# A nanobody against the anti-sigma 70 protein

The starting design was a 118-residue nanobody, modelled against a largely helical site on the anti-sigma 70 protein of Straboviridae phages.

Target sequence: MLEDIRDIFAVVSILIKFEREDIFQNPNLFIEFLNELGFRSNGRALTRQNFTKMIQSLSEADKTEMIEEFNEGHKAIYAMIEMHTNRG

Starting nanobody: EVQLQESGGGLVQAGGSLRLSCAASGSSISNLNMGWYRQAPGKQREVVAVIFRNGLTLYVDSVKGRFTISRDNAKNTVYLQMNSLKPEDTAVYYCNVIFNRYARGTEWGKGTLVTVSS

Backbone model:
């Protein structure tokens, strides 16, 4: 859901504001951090796969809104997704 | 839904201390991400400290080392211990849930005024 995605971007923006980028530099650790905070996908625990699919499902209009509202968080989330899908 | 009531504000001289309380009712705060915010006259409300559901605490630089956020689940209360207070800490302080769009009925309270005189 878009509201949950907005909250995830807000988490990253807060972590950047508080100088705790270490928490989202490792995608697996960040996914577990989000699960600890109560985030879910369709009622199920977040995984690297369903998290990536959820973020990639944003429309271009919603993506533009996320860039405008959460510029640094947007960059961090999309960089993390690139790492997630990189086979090497 | 959770209802929140702030208390503990007052007038204090610079260098003094206050402990703010955020008493919750309606549901347990143990599974919520909670924050303290403040609003100085003519300024936007800003987050100053957060305590995440998993226990992690974070502080903005201007209060780090002076303020401590904590939670007492048995009392269903979040605290903000404020030490070494400065005139620039003068504001109305509010508590609220962060990042939980499903915590319905969580509205801003009246806040509690903290005035720090020089």
């Amino acid at each position: 859901m878009l509201e949950d995605i907005r909250d995830i971007f807000a988490v990253v923006s807060i972590l950047i504001k508080f100088e705790r980028e270490d928490i989202f530099q490792n995608p697996n650790l960040f996914i577990e951090f989000l699960n600890e905070l109560g985030f879910r996908s369709n009622g199920r625990a977040l995984t690297r796969q369903n998290f990536t699919k959820m973020i990639q499902s944003l429309s271009e209009a919603d993506k533009t809104e996320m860039i405008e509202e959460f510029n640094e968080g947007h960059k961090a989330i999309y960089a993390m997704i690139e790492m997630h899908t990189n086979r090497g | 839904e959770v209802q929140l009531q702030e208390s503990g504000g007052g007038l204090v001289q610079a260098g003094g201390s206050l402990r703010l309380s955020c008493a919750a009712s309606g549901s347990s705060i143990s599974n919520l991400n909670m924050g303290w915010y403040r609003q100085a006259p003519g300024k936007q409300r800003e987050v100053v400290a957060v305590i995440f559901r998993n226990g992690l605490t974070l502080y903005v630089d201007s209060v780090k080392g002076r303020f401590t956020i904590s939670r007492d689940n048995a009392k269903n209360t979040v605290y903000l211990q404020m030490n070494s207070l400065k005139p620039e800490d003068t504001a109305v302080y509010y508590c609220n849930v962060i990042f939980n769009r499903y915590a319905r009925g969580t509205e801003w309270g009246k806040g509690t005024l903290v005035t720090v005189s020089s």

Numbering runs sequentially along each chain, without an antibody scheme. Every structure and binding effect here was computed, and none was measured.

The binder's CDR2 loop, including Phe52, Arg53, Asn54 and Leu56, lay against target Phe33, Glu36 and Leu37. Binder Leu58, with framework Val47 and Val60, gathered around target Phe18. From CDR3, Phe99 rested on target Ala10, Val11 and Ile14. Each variant was made from the best design so far, the template, and compared with it.

## CDR2 and the neighboring CDR3 contacts

With Phe52Val + Arg53Leu in place, the binder was predicted to underperform the starting template. Val52 kept target Leu37 but lost Phe33, and Leu53 only grazed the surface. Binder Arg104 gained a salt bridge to target Asp4, which apparently did not make up for the thinner packing.

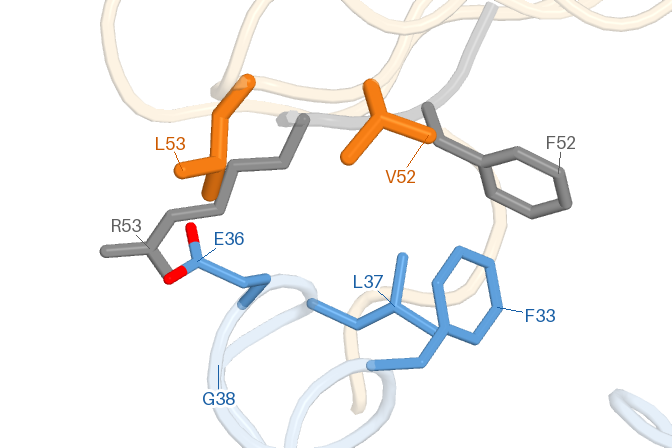
Phe52Val + Arg53Leu near target Phe33, Glu36 and Leu37, with old side chains gray, new ones orange and target residues blue. These views use one predicted model apiece and draw its polar contacts as dashes; the text goes by what most predictions agree on, which may be fewer bonds.

The Phe99Leu variant was predicted to bind better, and became the template. Leucine kept target Val11 and traded Ala10 and Ile14 for Asp7 and Phe39, while binder Arg53 gained a hydrogen bond to the backbone of target Leu37. A smaller hydrophobic side chain may have let the loops settle more comfortably.

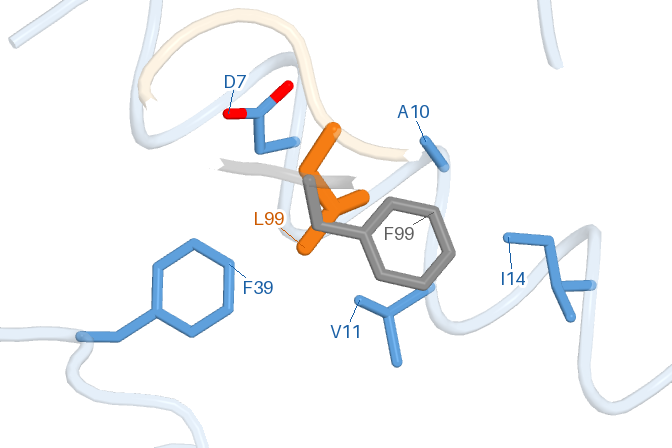
Phe99Leu among target Asp7, Ala10, Val11, Ile14 and Phe39.

Leu56Trp appeared to impair predicted binding severely. Both side chains packed against target Phe33, so the contacts did not explain the loss, although the bulky indole may have been hard to accommodate.

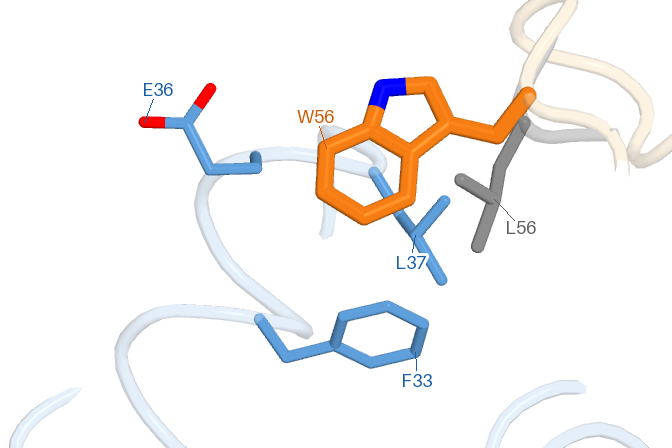
Leu56Trp near target Phe33, Glu36 and Leu37, with the old binder laid onto the new pose.

The predicted affinity with Leu58Tyr trailed the template's by a wide margin. Leucine had nestled against target Phe18 and Arg20, whereas the variant could not be placed reliably. The site may have lacked room for a ring and its hydroxyl.

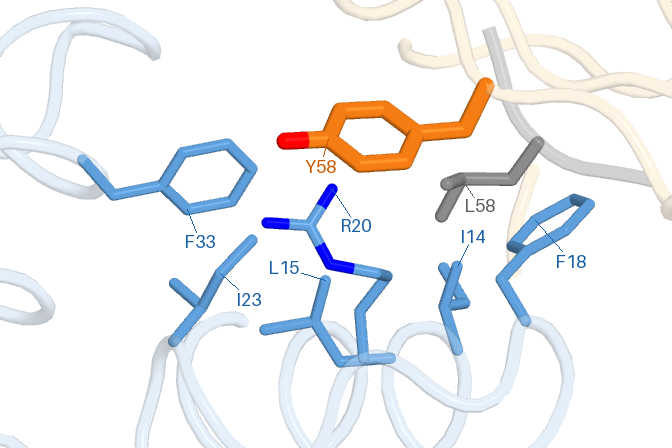
Leu58Tyr near target Leu15, Phe18, Arg20 and Ile23.

The computed effect of Phe52Met + Leu99Tyr was strongly negative. The pair altered both the ring against target Phe33 and Leu37 and the leucine against Asp7, Val11 and Phe39. No dependable arrangement emerged, and neither mutation could be blamed alone.

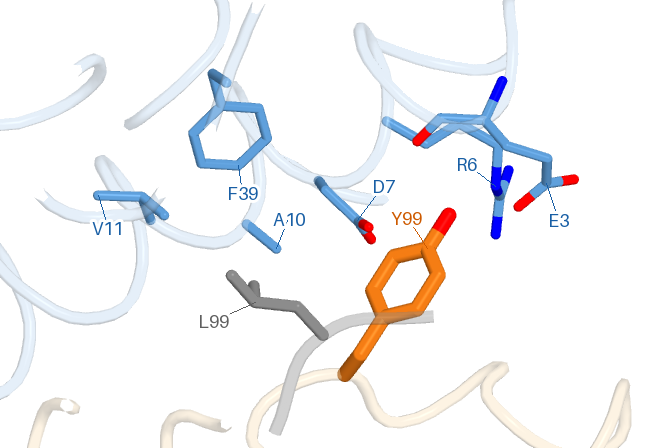
Leu99Tyr near target Asp7, Val11 and Phe39, with the variant laid onto the earlier design's pose.

With Arg53Ile + Asn100Arg, predicted target engagement improved, and both mutations were carried forward. Ile53 gave up the hydrogen bond but still packed on target Leu37, a natural hydrophobic partner. Where Asn100 had only brushed target Asp7, Arg100 hydrogen-bonded to it through the backbone. Binder Ile98 also reached target Ile14. Either mutation, or both, could have supplied the gain.

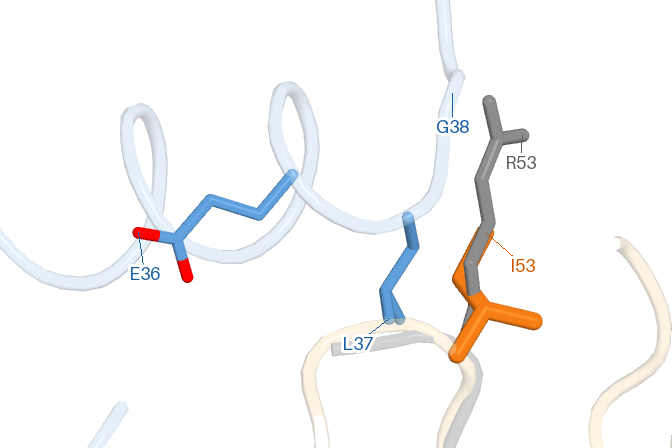
Arg53Ile beside target Glu36, Leu37 and Gly38.

## The patches around target Phe18, Phe33 and Leu37

Carrying Val50Ala + Leu99Tyr, the binder was expected to underperform the template. Ala50 still touched target Phe18, with less side chain to offer. Tyr99 kept target Asp7 and Val11 and added Phe39, which the current template's leucine did not reach. Wider contact thus brought no net gain for this pair.

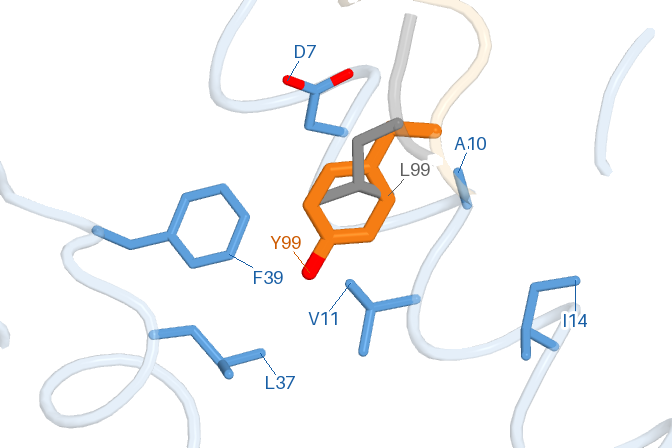
Leu99Tyr among target Asp7, Val11, Leu37 and Phe39.

The Phe52His variant was predicted to bind far worse. Phenylalanine had packed against target Phe33 and Leu37, and histidine left the binder's placement uncertain. As this mutation came alone, it suggested that a polar ring was a poor substitute on this oily patch.

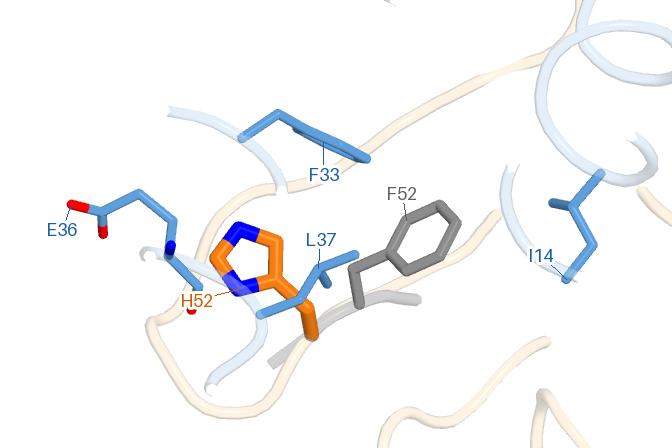
Phe52His near target Ile14, Phe33 and Leu37.

Ile53Arg + Leu99Phe, which restored two starting residues, appeared to weaken modelled binding. Arg53 added target Gly38 to its Leu37 contact, and Phe99 spread onto Ala10, Leu37 and Phe39. However, binder Ile98 lost target Ile14, and binder Asn54 lost target Leu37. The larger residues may have displaced their neighbors.

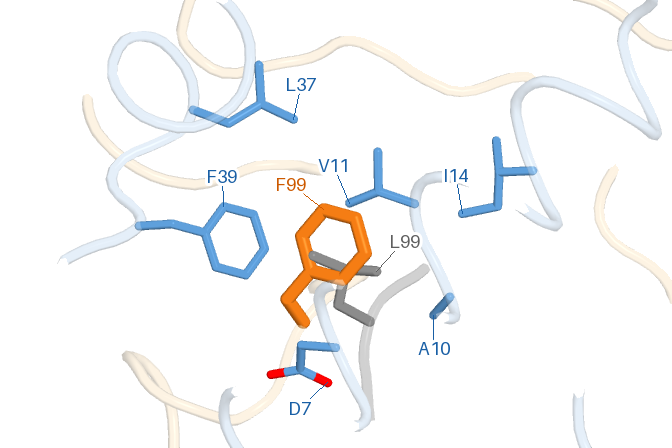
Leu99Phe among target Asp7, Ala10, Val11, Leu37 and Phe39.

The affinity expected from Phe52His + Leu58Ile fell far below the template's. The original residues had covered target Phe33, Leu37, Phe18 and Arg20, but this complex was too uncertain to interpret. Histidine had already been costly alone, so little could be learned about isoleucine.

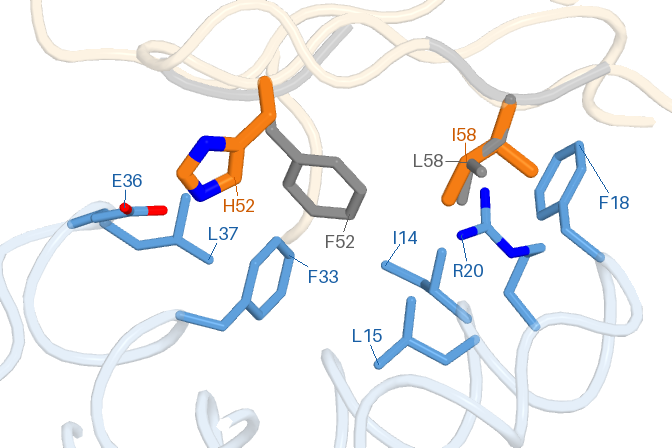
Leu58Ile and Phe52His near target Phe18, Arg20, Phe33 and Leu37, with the variant laid onto the earlier design's pose.

The predicted effect of Ile53Pro + Leu58Phe was sharply negative, and no trustworthy binding geometry was found. Proline, replacing a contact with target Leu37, may have distorted CDR2. Phenylalanine may have crowded target Phe18 and Arg20, as suspected for tyrosine.

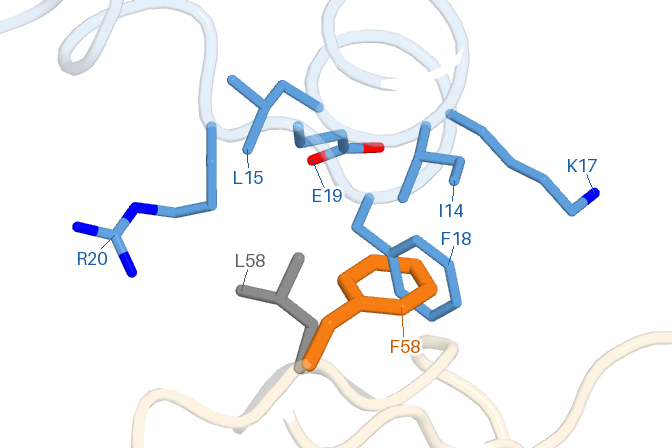
Leu58Phe near target Lys17, Phe18 and Arg20, with the variant laid onto the earlier design's pose.

Under Phe52Ala + Arg104Lys, modelled engagement was greatly reduced, again without a reliable placement. Alanine removed the ring that met target Phe33 and Leu37. Lysine kept the charge of Arg104, which had formed a salt bridge with target Glu3, so the missing ring was the likelier, though unproven, cause.

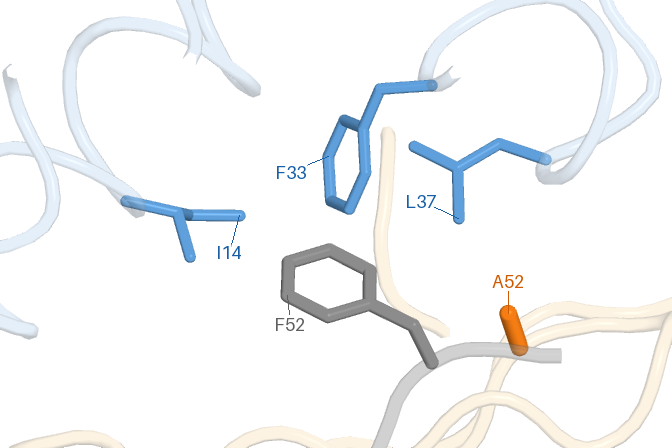
Phe52Ala near target Ile14, Phe33 and Leu37.

## CDR3 and the target's N-terminal helix

With Ile53Tyr + Arg100Ala, the binder was predicted to fall well short of the template. Tyr53 still packed on target Leu37, and Ala100 kept the backbone hydrogen bond to target Asp7. The contacts offered no explanation, though losing a positive charge near this acidic stretch may have mattered.

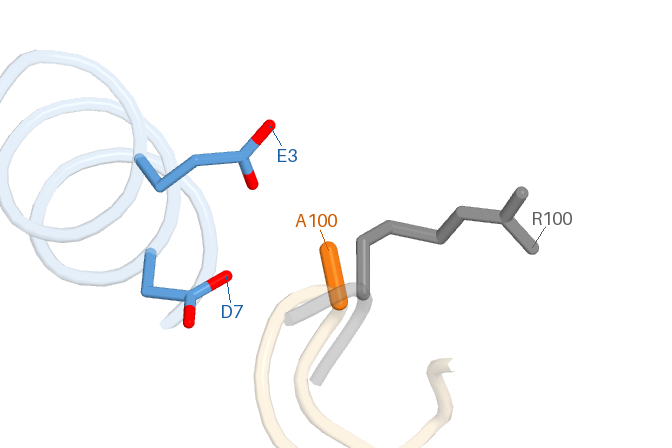
Arg100Ala near target Glu3 and Asp7.

The Arg104Glu + Thr106Ala variant was expected to bind better, and took over as template. Arg104's salt bridge to target Glu3 disappeared, and neither new residue held a steady contact, nor had Thr106. In the new template, binder Arg100 paired with target Glu3, and binder Arg101 with target Asp4. The benefit may have been indirect, through the way CDR3 was arranged.

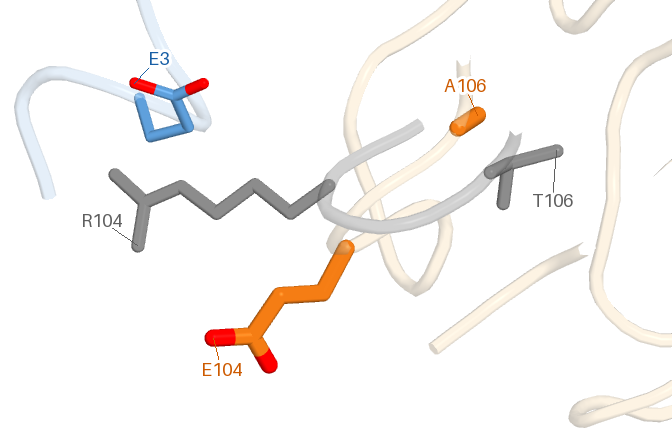
Arg104Glu + Thr106Ala, shown with target Glu3.

Arg100Glu appeared to damage predicted binding badly. Despite lying near the like-charged target Arg6, arginine had packed against it, formed a salt bridge with Glu3 and held Asp7 through the backbone. Glutamate merely skimmed Asp7, and binder Arg101 lost its hydrogen bond to the backbone of target Gly38. The surrounding acids presumably repelled the new negative charge.

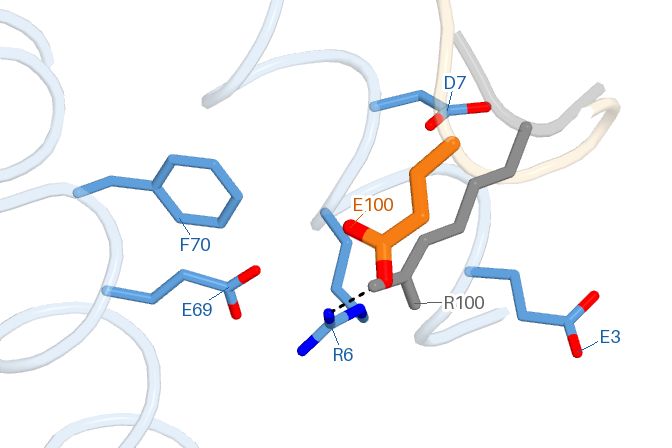
Arg100Glu near target Glu3, Arg6, Asp7 and Glu69.

The computed affinity of Leu56Tyr + Arg100Asn lagged far behind the template's. Tyr56 kept target Phe33, reached Ile23 and hydrogen-bonded to Arg20. But Asn100 made no lasting contact, binder Leu99 lost target Ala10, and binder Arg101 lost its backbone bond to target Asp7. The loosening of CDR3 may have outweighed any gain in CDR2.

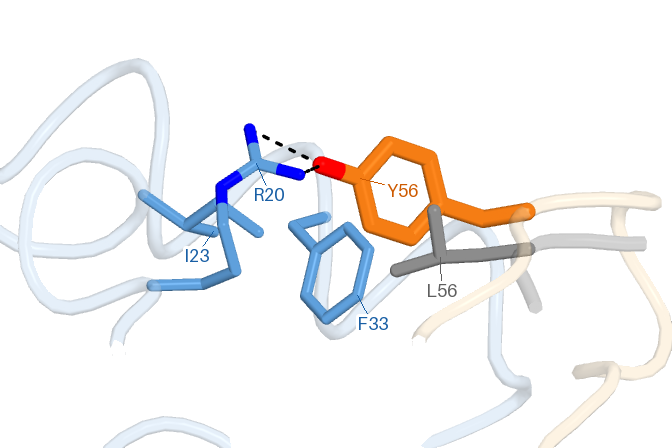
Leu56Tyr among target Arg20, Ile23 and Phe33.

The modelled effect of Leu56Ile + Arg100Gly was heavily negative. Ile56 added target Ile23 to its Phe33 contact. Gly100 kept the backbone bond to target Asp7 but could not pair with Glu3, while binder Ile98 and Arg101 lost target Ile14 and Gly38, respectively. The backbone bond alone seemed insufficient, although isoleucine's share in the result was unknown.

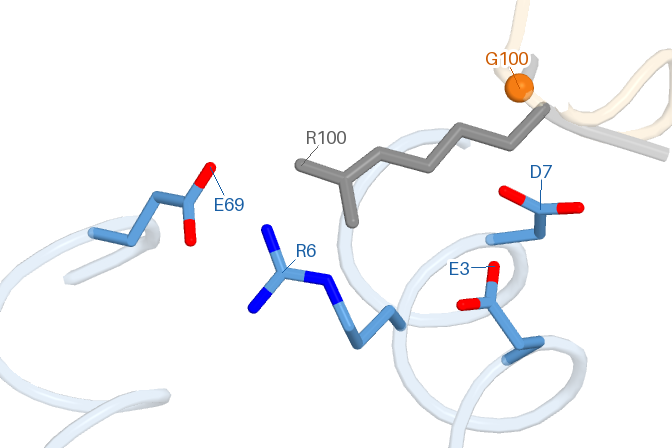
Arg100Gly near target Glu3, Arg6, Asp7 and Glu69.

With Leu99His + Arg101His, predicted engagement dropped steeply. His99 kept target Asp7 but lost the hydrophobic Ala10 and Val11. His101 only glanced off target Ile14, giving up the salt bridge to Asp4 and the hydrogen bonds to Asp7 and Gly38. Binder Arg100 also lost its bond to target Asp7. Histidine, polar and mostly uncharged, seemed ill suited to either role, though the mutations were not tested separately.

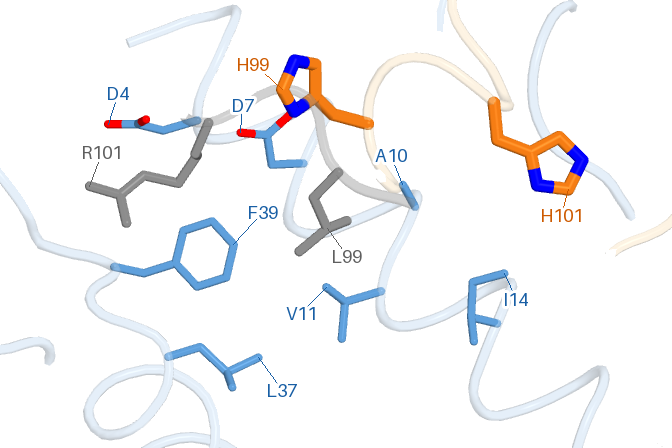
Leu99His + Arg101His near target Asp4, Asp7, Ala10, Val11 and Ile14.

## The interface as a whole

The best design carried Arg53Ile + Phe99Leu + Asn100Arg + Arg104Glu + Thr106Ala. It was predicted to bind far better than the start, with a confidently modelled interface.

Final nanobody: EVQLQESGGGLVQAGGSLRLSCAASGSSISNLNMGWYRQAPGKQREVVAVIFINGLTLYVDSVKGRFTISRDNAKNTVYLQMNSLKPEDTAVYYCNVILRRYAEGAEWGKGTLVTVSS

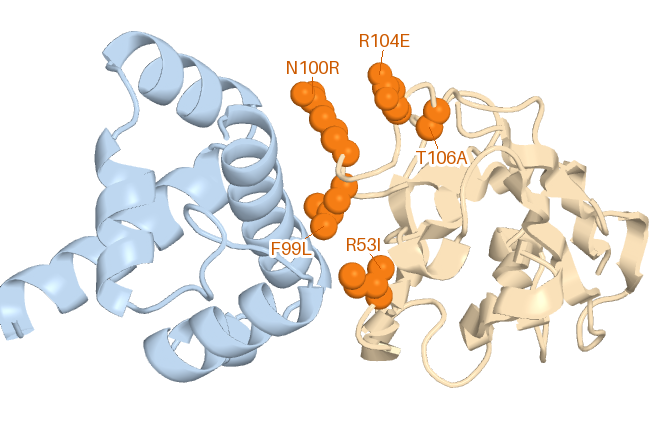
The final complex, with the target pale blue, the binder pale orange and side chains that differ from the start as orange spheres.

The predictions favored well-fitted hydrophobic side chains on the binder: Phe52 against target Phe33 and Leu37, Leu56 against Phe33, Leu58 against Phe18 and Arg20, and Leu99 against Asp7, Ala10 and Val11. Binder Ile53, Ile98 and the valines at 47, 50 and 60 completed this surface, and Asn54 hydrogen-bonded to target Glu36, though none was tested alone.

At the target's acidic end, the models favored positive charge, with binder Arg100 meeting Glu3 and Arg101 meeting Asp4, while position 104 needed no direct contact. They argued against smaller or polar residues at binder position 52, aromatic rings at 56, 58 and 99, and above all an acid at 100. Extra contacts were no guarantee of better predicted binding, especially when a neighboring residue lost its hold.